Scientist: Which surface does this nanobody cover on its target, an HTH luxR-type domain-containing protein from unclassified Acidobacteriota?

The target is: MERNQPGALNLESVTRKFRLTKRETETVKLLLQDLSTKQIASRMDISPNTAKAFLRSVMIKVGAENRTGIIARLLQASKAMNGEGLL

The starting nanobody is: QVQLQESGGGSVQAGGSLTLSCAASGYTDGLYFVGWFRQAPGKENEGVAAISWLRGDTTYADSVKGRFTISRDNAKDTVYLRMNSLKPEDTAIYYCASVVLDVGTNKLFVYWGQGTQVTVSS

Predicted starting complex, target first:
């Protein structure tokens, strides 16, 4: 299993930077697949309201205004961690 | 083998317009997100706009809301950033980035373009 390969999304580093909990990280993994809040809730076996709460908590932690903004912030952080134009 | 190629950068006077393109090639299945990011001299990289590929949901930085529009053309595997009412503060190197699903490995990858310069003069 290849976790450090250039090009692969390094969620461990990003979740550590933003202090995401295990459930918040799980929520983000599903969000990265462009799933709706209802689909995320179904996959995590939780209510849609609980999924919304996880998403709002992630938004606060990463500084995003909406679900798509979460992804944008994670990509921004990933580039900064990998340095200028490397791999 | 995924490649992102930005185009459409250049110089323009304040108040002018430019449209950036980000063409994706070499991917095998799913293109999940495309975002535009910029880095101005002496500043950190910042997100400008992003769009989710399947759902079409968008986000914008506060500094560009109402002036920039992100859109996608699924037939051309291309994402556009239409920039209106440009200001000198918009001067930066603009990069696109994408989240892509590799069906063979079922893993998500992030790819970055090489960047295109946008210069807005007063």
């Amino acid at each position: 299993m290849e976790r450090n390969q250039p090009g692969a999304l390094n969620l461990e580093s990003v979740t550590r930077k933003f202090r995401l909990t295990k459930r918040e990280t799980e929520t983000v993994k599903l969000l990265l697949q462009d799933l709706s809040t209802k689909q995320i809730a179904s996959r995590m076996d939780i209510s849609p309201n609980t999924a919304k709460a996880f998403l709002r908590s992630v938004m606060i932690k990463v500084g995003a205004e909406n679900r798509t903004g979460i992804i944008a912030r994670l990509l921004q952080a990933s580039k900064a961690m990998n340095g200028e134009g490397l791999l | 083998q995924v490649q992102l190629q930005e185009s459409g950068g250049g110089s323009v006077q304040a108040g002018g317009s430019l449209t950036l393109s980000c063409a994706a090639s070499g991917y095998t299945d799913g293109l999940y997100f495309v975002g535009w990011f910029r880095q101005a001299p002496g500043k950190e990289n910042e997100g400008v706009a992003a769009i989710s590929w399947l759902r079409g949901d968008t986000t914008y930085a506060d500094s560009v809301k109402g002036r920039f529009t992100i859109s996608r053309d699924n037939a051309k595997d291309t994402v556009y950033l239409r920039m209106n009412s440009l200001k000198p503060e918009d001067t930066a190197i603009y990069y696109c980035a994408s989240v892509v699903l590799d069906v063979g490995t079922n893993k998500l990858f992030v790819y970055w373009g090489q960047g295109t310069q946008v210069t807005v003069s007063s």

Colleague: It covers a leucine-rich helical surface with polar edges, and its CDR3 pairs with a strand near the target's N-terminus. All structures and binding effects here come from calculation, not experiment. Numbering is sequential along each chain, and each step modifies the template, the best design so far.

Scientist: What does A50P do in CDR2?

Colleague: Predicted binding is reduced. Proline rests against target Thr68, which alanine only grazes, but binder Phe33 loses that threonine and binder Thr59 loses target Gly69. The rigid ring may disturb its neighbors.

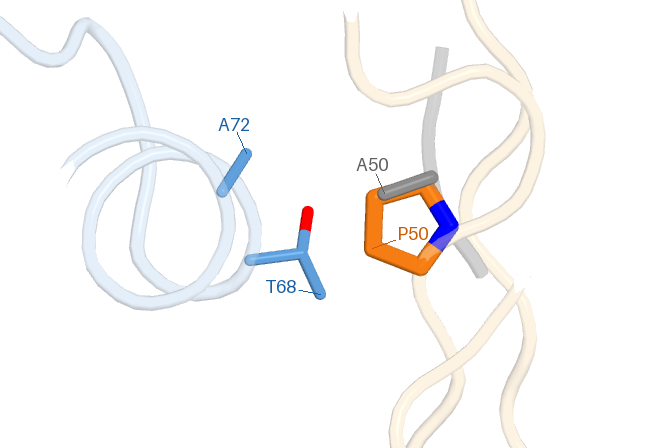
A50P near target Thr68 and Ala72, with the old side chain gray, the new one orange and target residues blue. Dashes in these pictures mark polar contacts in a single prediction; some don't hold up in repeat predictions, and the text doesn't count them.

Scientist: And K107T, in CDR3?

Colleague: The predicted effect is positive, and this becomes the template. Lysine has no lasting partner, whereas threonine lies against target Ala8. Its branched side chain suits an extended backbone, which may support the adjoining strand pairing. Hydrogen bonds also appear elsewhere, to target Lys29 and Thr68.

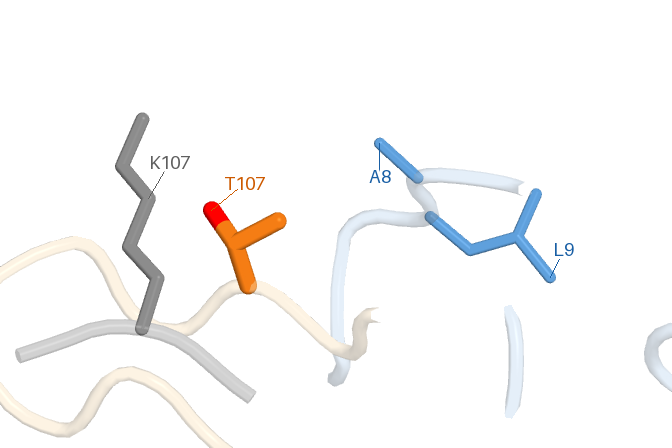
K107T beside target Ala8 and Leu9, with the old binder laid onto the new pose.

Scientist: What about F109M, two residues along?

Colleague: It is disfavored by the calculation. Phenylalanine sits on target Ala8, and methionine spreads over Pro6 and Gly7 too. However, binder Leu101 leaves target Lys29 and Leu32, which may outweigh the wider reach.

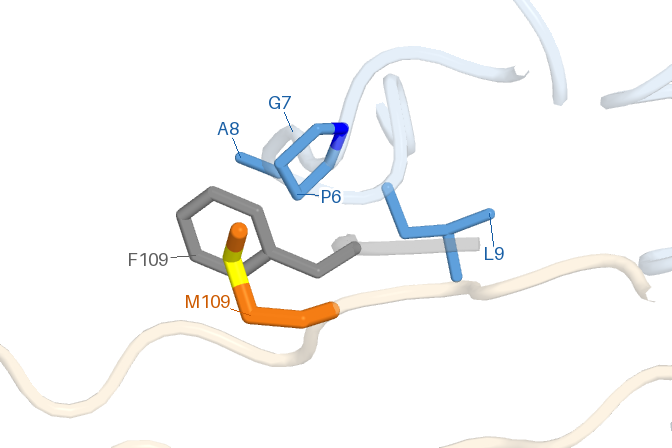
F109M along target Pro6 to Leu9.

Scientist: How does Y32D/T58S/F109L fare, with a replacement in each CDR?

Colleague: It is far inferior by the score. Binder Asp32 gives up tyrosine's contact with target Gln33 and sits near target Asp34, where like charges may repel. Binder Ser58 gains a backbone hydrogen bond with target Asn66, and Leu109 keeps target Ala8, but hydrogen bonds to target Asp34 and Lys29 disappear elsewhere. No single replacement can be blamed.

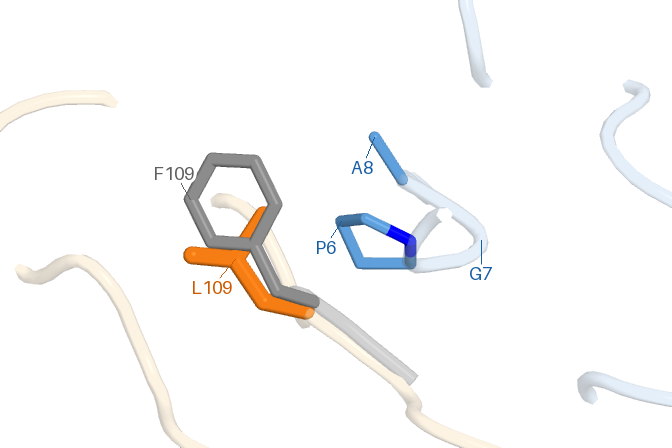
F109L beside target Pro6, Gly7 and Ala8.

Scientist: What if Y111F removes a hydroxyl from CDR3?

Colleague: Predicted binding is essentially unchanged, so the template stays. Tyrosine leans on target Pro6 and phenylalanine finds no stable partner, suggesting that this contact matters little.

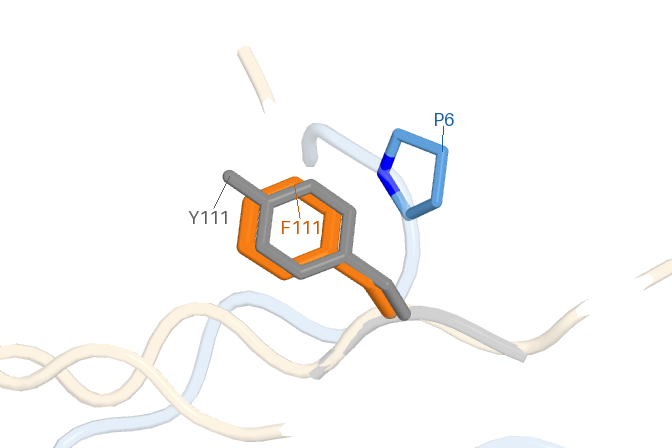
Y111F near target Pro6.

Scientist: And L54Y in CDR2?

Colleague: It is predicted to be harmless, but is not kept. Leucine's packing against target Asp34 goes, while the backbone hydrogen bond to it survives, perhaps explaining the tolerance.

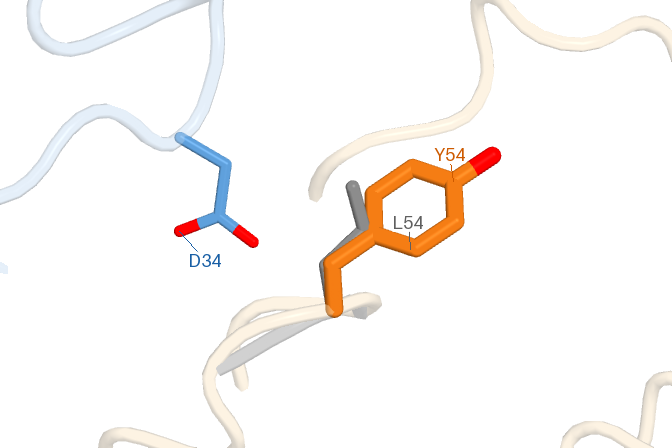
L54Y beside target Asp34.

Scientist: What comes of S98R/V110L/Y111F, all in CDR3?

Colleague: The predicted effect is negative. Binder Arg98, like serine, only brushes target Leu75. Leu110 stays paired with target Gly7 but trades target Leu75 for Ser78, and Phe111 retains target Pro6. Since Y111F alone is neutral, the lost hydrophobic contact or the added charge is a likelier cause.

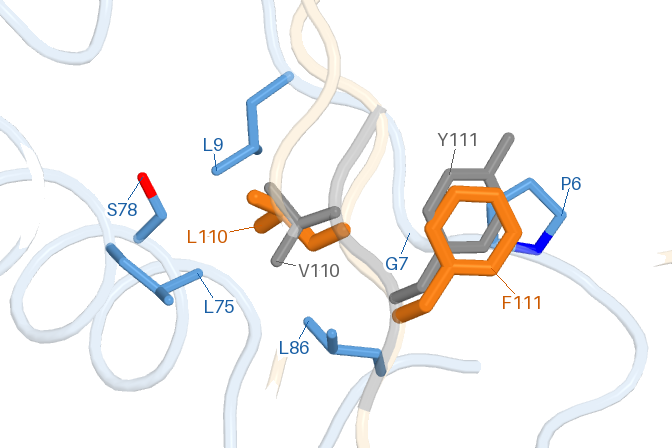
V110L/Y111F with target residues including Pro6, Gly7, Leu75 and Ser78.

Scientist: How about Y32K in CDR1?

Colleague: Predicted binding is improved, giving a new template. Lysine lies against target Gln33 as tyrosine does, and binder Trp53 gains a backbone hydrogen bond with target Asp34. A positive charge plausibly suits that acidic neighborhood, although the lysine forms no salt bridge in this model.

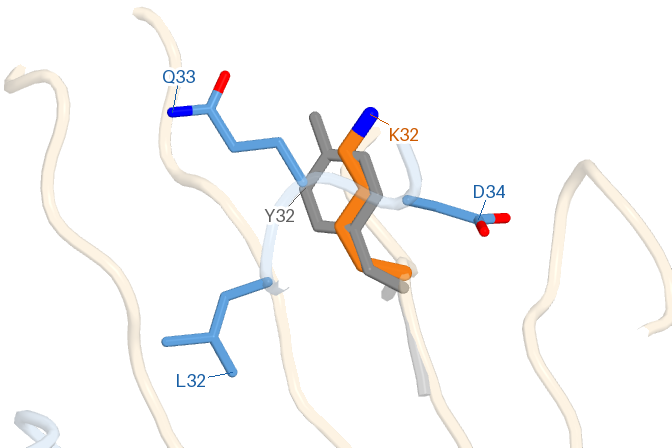
Y32K beside target Leu32, Gln33 and Asp34.

Scientist: What does A50T/I51L/R55M do to CDR2?

Colleague: Predicted binding stays about level, and the template stands. Binder Thr50 settles against target Thr68, which position 51 still only skims. Met55 preserves arginine's contacts with target Asp34 and Ser36 while removing a like charge near target Arg67. Losses elsewhere, including binder Phe33's contact with target Thr68, may cancel any benefit.

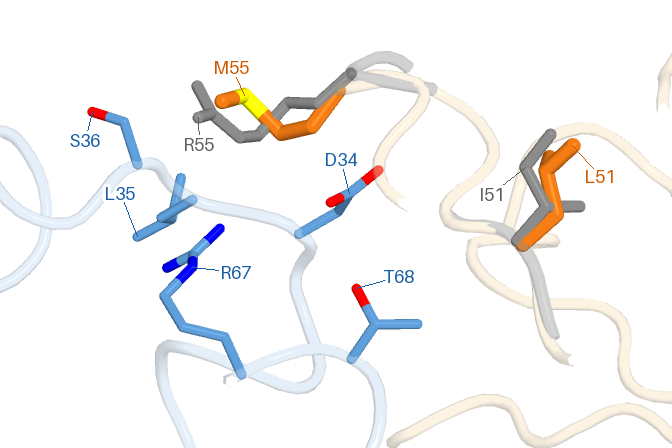
I51L/R55M with target Asp34, Leu35, Ser36, Arg67 and Thr68.

Scientist: And V110H in CDR3?

Colleague: The predicted effect is about neutral, so valine stays. Histidine keeps the pairing with target Gly7 and contact with Leu75, gives up Leu9, and hydrogen-bonds to target Asn82 and the Ser78 backbone. Such bonds may only repay the cost of displacing water.

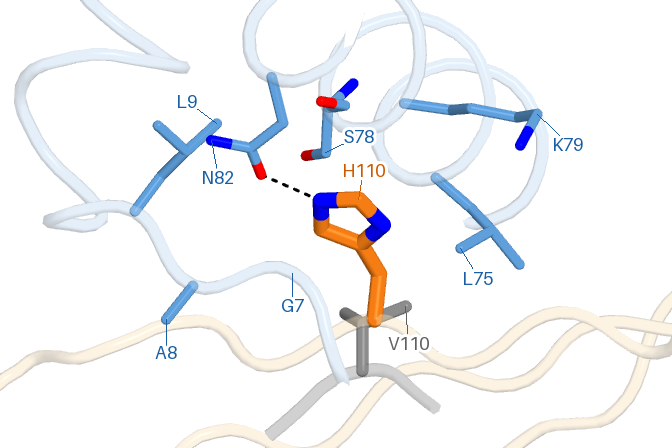
V110H among target residues including Gly7, Leu75, Ser78 and Asn82.

Scientist: What happens with L101F in the same loop?

Colleague: It is predicted to be harmful. Leucine touches target Gln33, while phenylalanine reaches target Leu11, Lys29 and Leu32. Binder Val99 loses target Leu32, so the ring may displace a neighbor, but hydrogen bonds are gained too, and the contacts don't clearly explain the result.

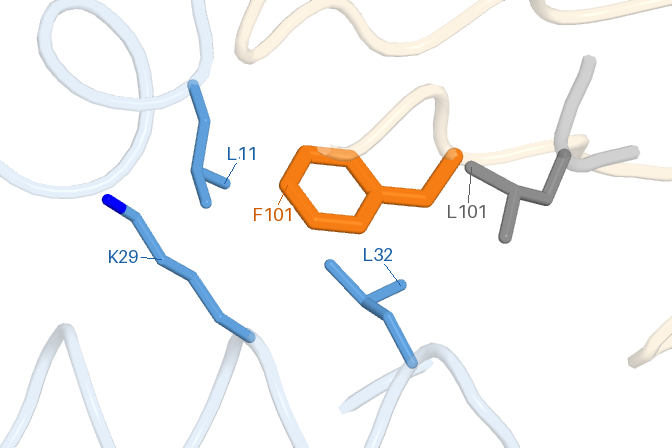
L101F near target Leu11, Lys29 and Leu32, with the old binder laid onto the new pose.

Scientist: How does the step R55N/F109Y/V110W turn out?

Colleague: Predicted binding is greatly reduced. Binder Asn55 loses arginine's hold on target Asp34 and Ser36, and Tyr109 keeps only target Ala8. Trp110 spans the target's strand and helix, but the pose shifts, and CDR1 loses contacts with target Leu32, Gln33 and Asp34. Either tryptophan's bulk or the lost CDR2 anchor could contribute.

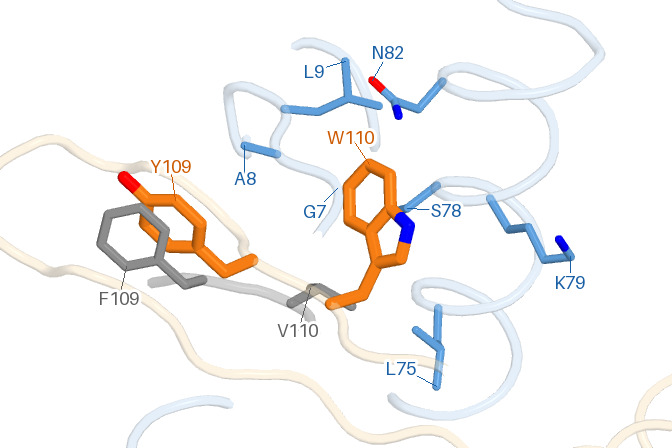
F109Y/V110W with target residues including Gly7, Ala8, Leu9 and Leu75.

Scientist: And F33Y/A50D/F109H?

Colleague: The calculation strongly disfavors it. Binder Tyr33 keeps target Ile71 and gains Leu75, but loses Leu32, Asp34 and Thr68. Binder Asp50 hydrogen-bonds to target Thr68, possibly at the price of burying a charge, and His109 retains only target Gly7. Each replacement adds polarity, which may suit these sites poorly, but their effects can't be separated.

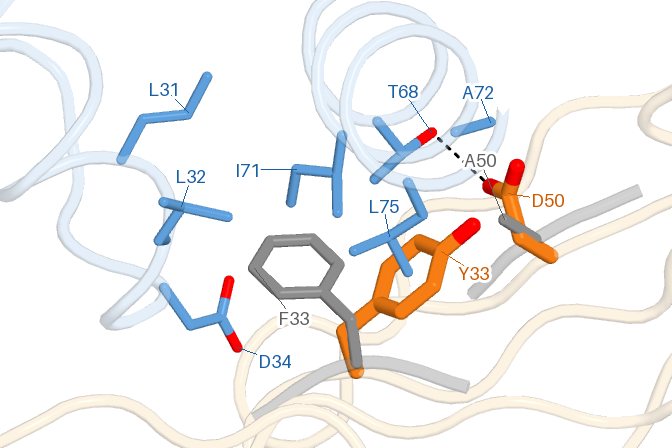
F33Y/A50D with target residues including Leu32, Asp34, Thr68, Ile71 and Leu75.

Scientist: What about F33L/V99L/V110H?

Colleague: It is superior by the score and becomes the template. The binder repositions, with Leu33 against target Ile71 and Ala72, and Leu99 on target Leu75 without valine's contact to target Leu32. His110 hydrogen-bonds to the backbone of target Ser78. Binder Lys32 now forms a salt bridge with target Asp34 and bonds to the backbone of target Leu32. V110H alone is neutral, so the gain seems to need at least one of the leucines.

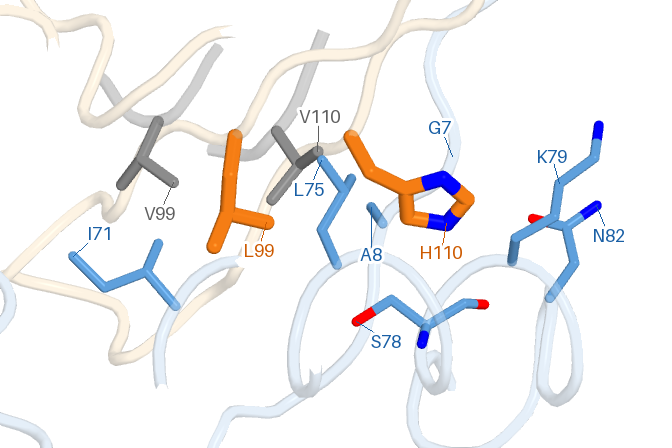
V99L/V110H with target residues including Gly7, Ile71, Leu75 and Ser78.

Scientist: What does S52L do in CDR2?

Colleague: Predicted binding is about unchanged, and serine stays. Leucine makes fuller contact with target Thr68, perhaps offset by packing lost elsewhere at target Asp34 and Lys29.

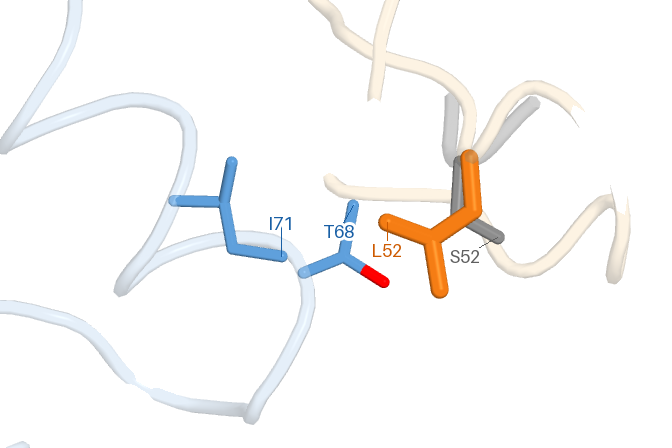
S52L near target Thr68 and Ile71.

Scientist: And S52A?

Colleague: It too is predicted to be harmless, and is not adopted. Alanine, like serine, scarcely reaches target Thr68, so the hydroxyl seems dispensable in this pose.

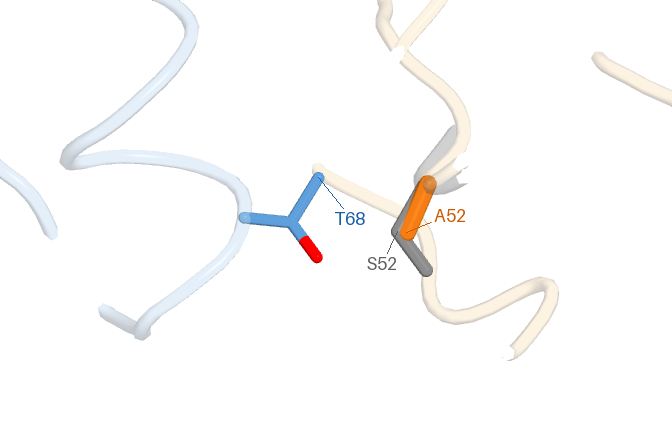
S52A near target Thr68.

Scientist: Which design is best overall?

Colleague: The one carrying Y32K/F33L/V99L/K107T/V110H. Its predicted binding is greatly improved over the start, and its interface is modelled with confidence.

Its sequence is: QVQLQESGGGSVQAGGSLTLSCAASGYTDGLKLVGWFRQAPGKENEGVAAISWLRGDTTYADSVKGRFTISRDNAKDTVYLRMNSLKPEDTAIYYCASLVLDVGTNTLFHYWGQGTQVTVSS

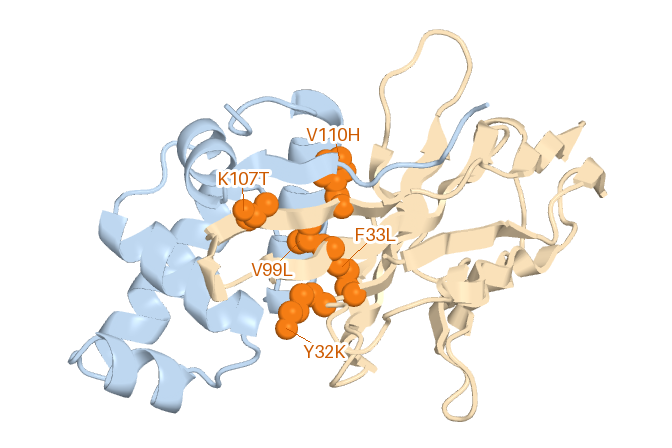
The final complex, with the target pale blue, the binder pale orange and side chains that differ from the start as orange spheres.

Scientist: So what does this target want from a binder?

Colleague: The predictions favor a CDR3 whose backbone at positions 106, 108 and 110 pairs with target Leu11, Leu9 and Gly7, with threonine at 107 and phenylalanine at 109. They favor hydrophobic side chains at binder positions 33, 37, 99 and 112, covering the helix around target Ile71 and Leu75. At the edges, binder Lys32 and Lys65 complement target Asp34 and Glu65. Histidine fits at 110 alongside leucines at 33 and 99, while binder positions 52, 54 and 111 tolerate the replacements tried singly.

The calculations argue against proline at binder position 50, phenylalanine at 101 and methionine at 109. Acids at 32 or 50 and tryptophan at 110 are also suspect, though seen only in combinations. Extra contacts at one residue are a poor guide to predicted binding when its neighbors lose theirs.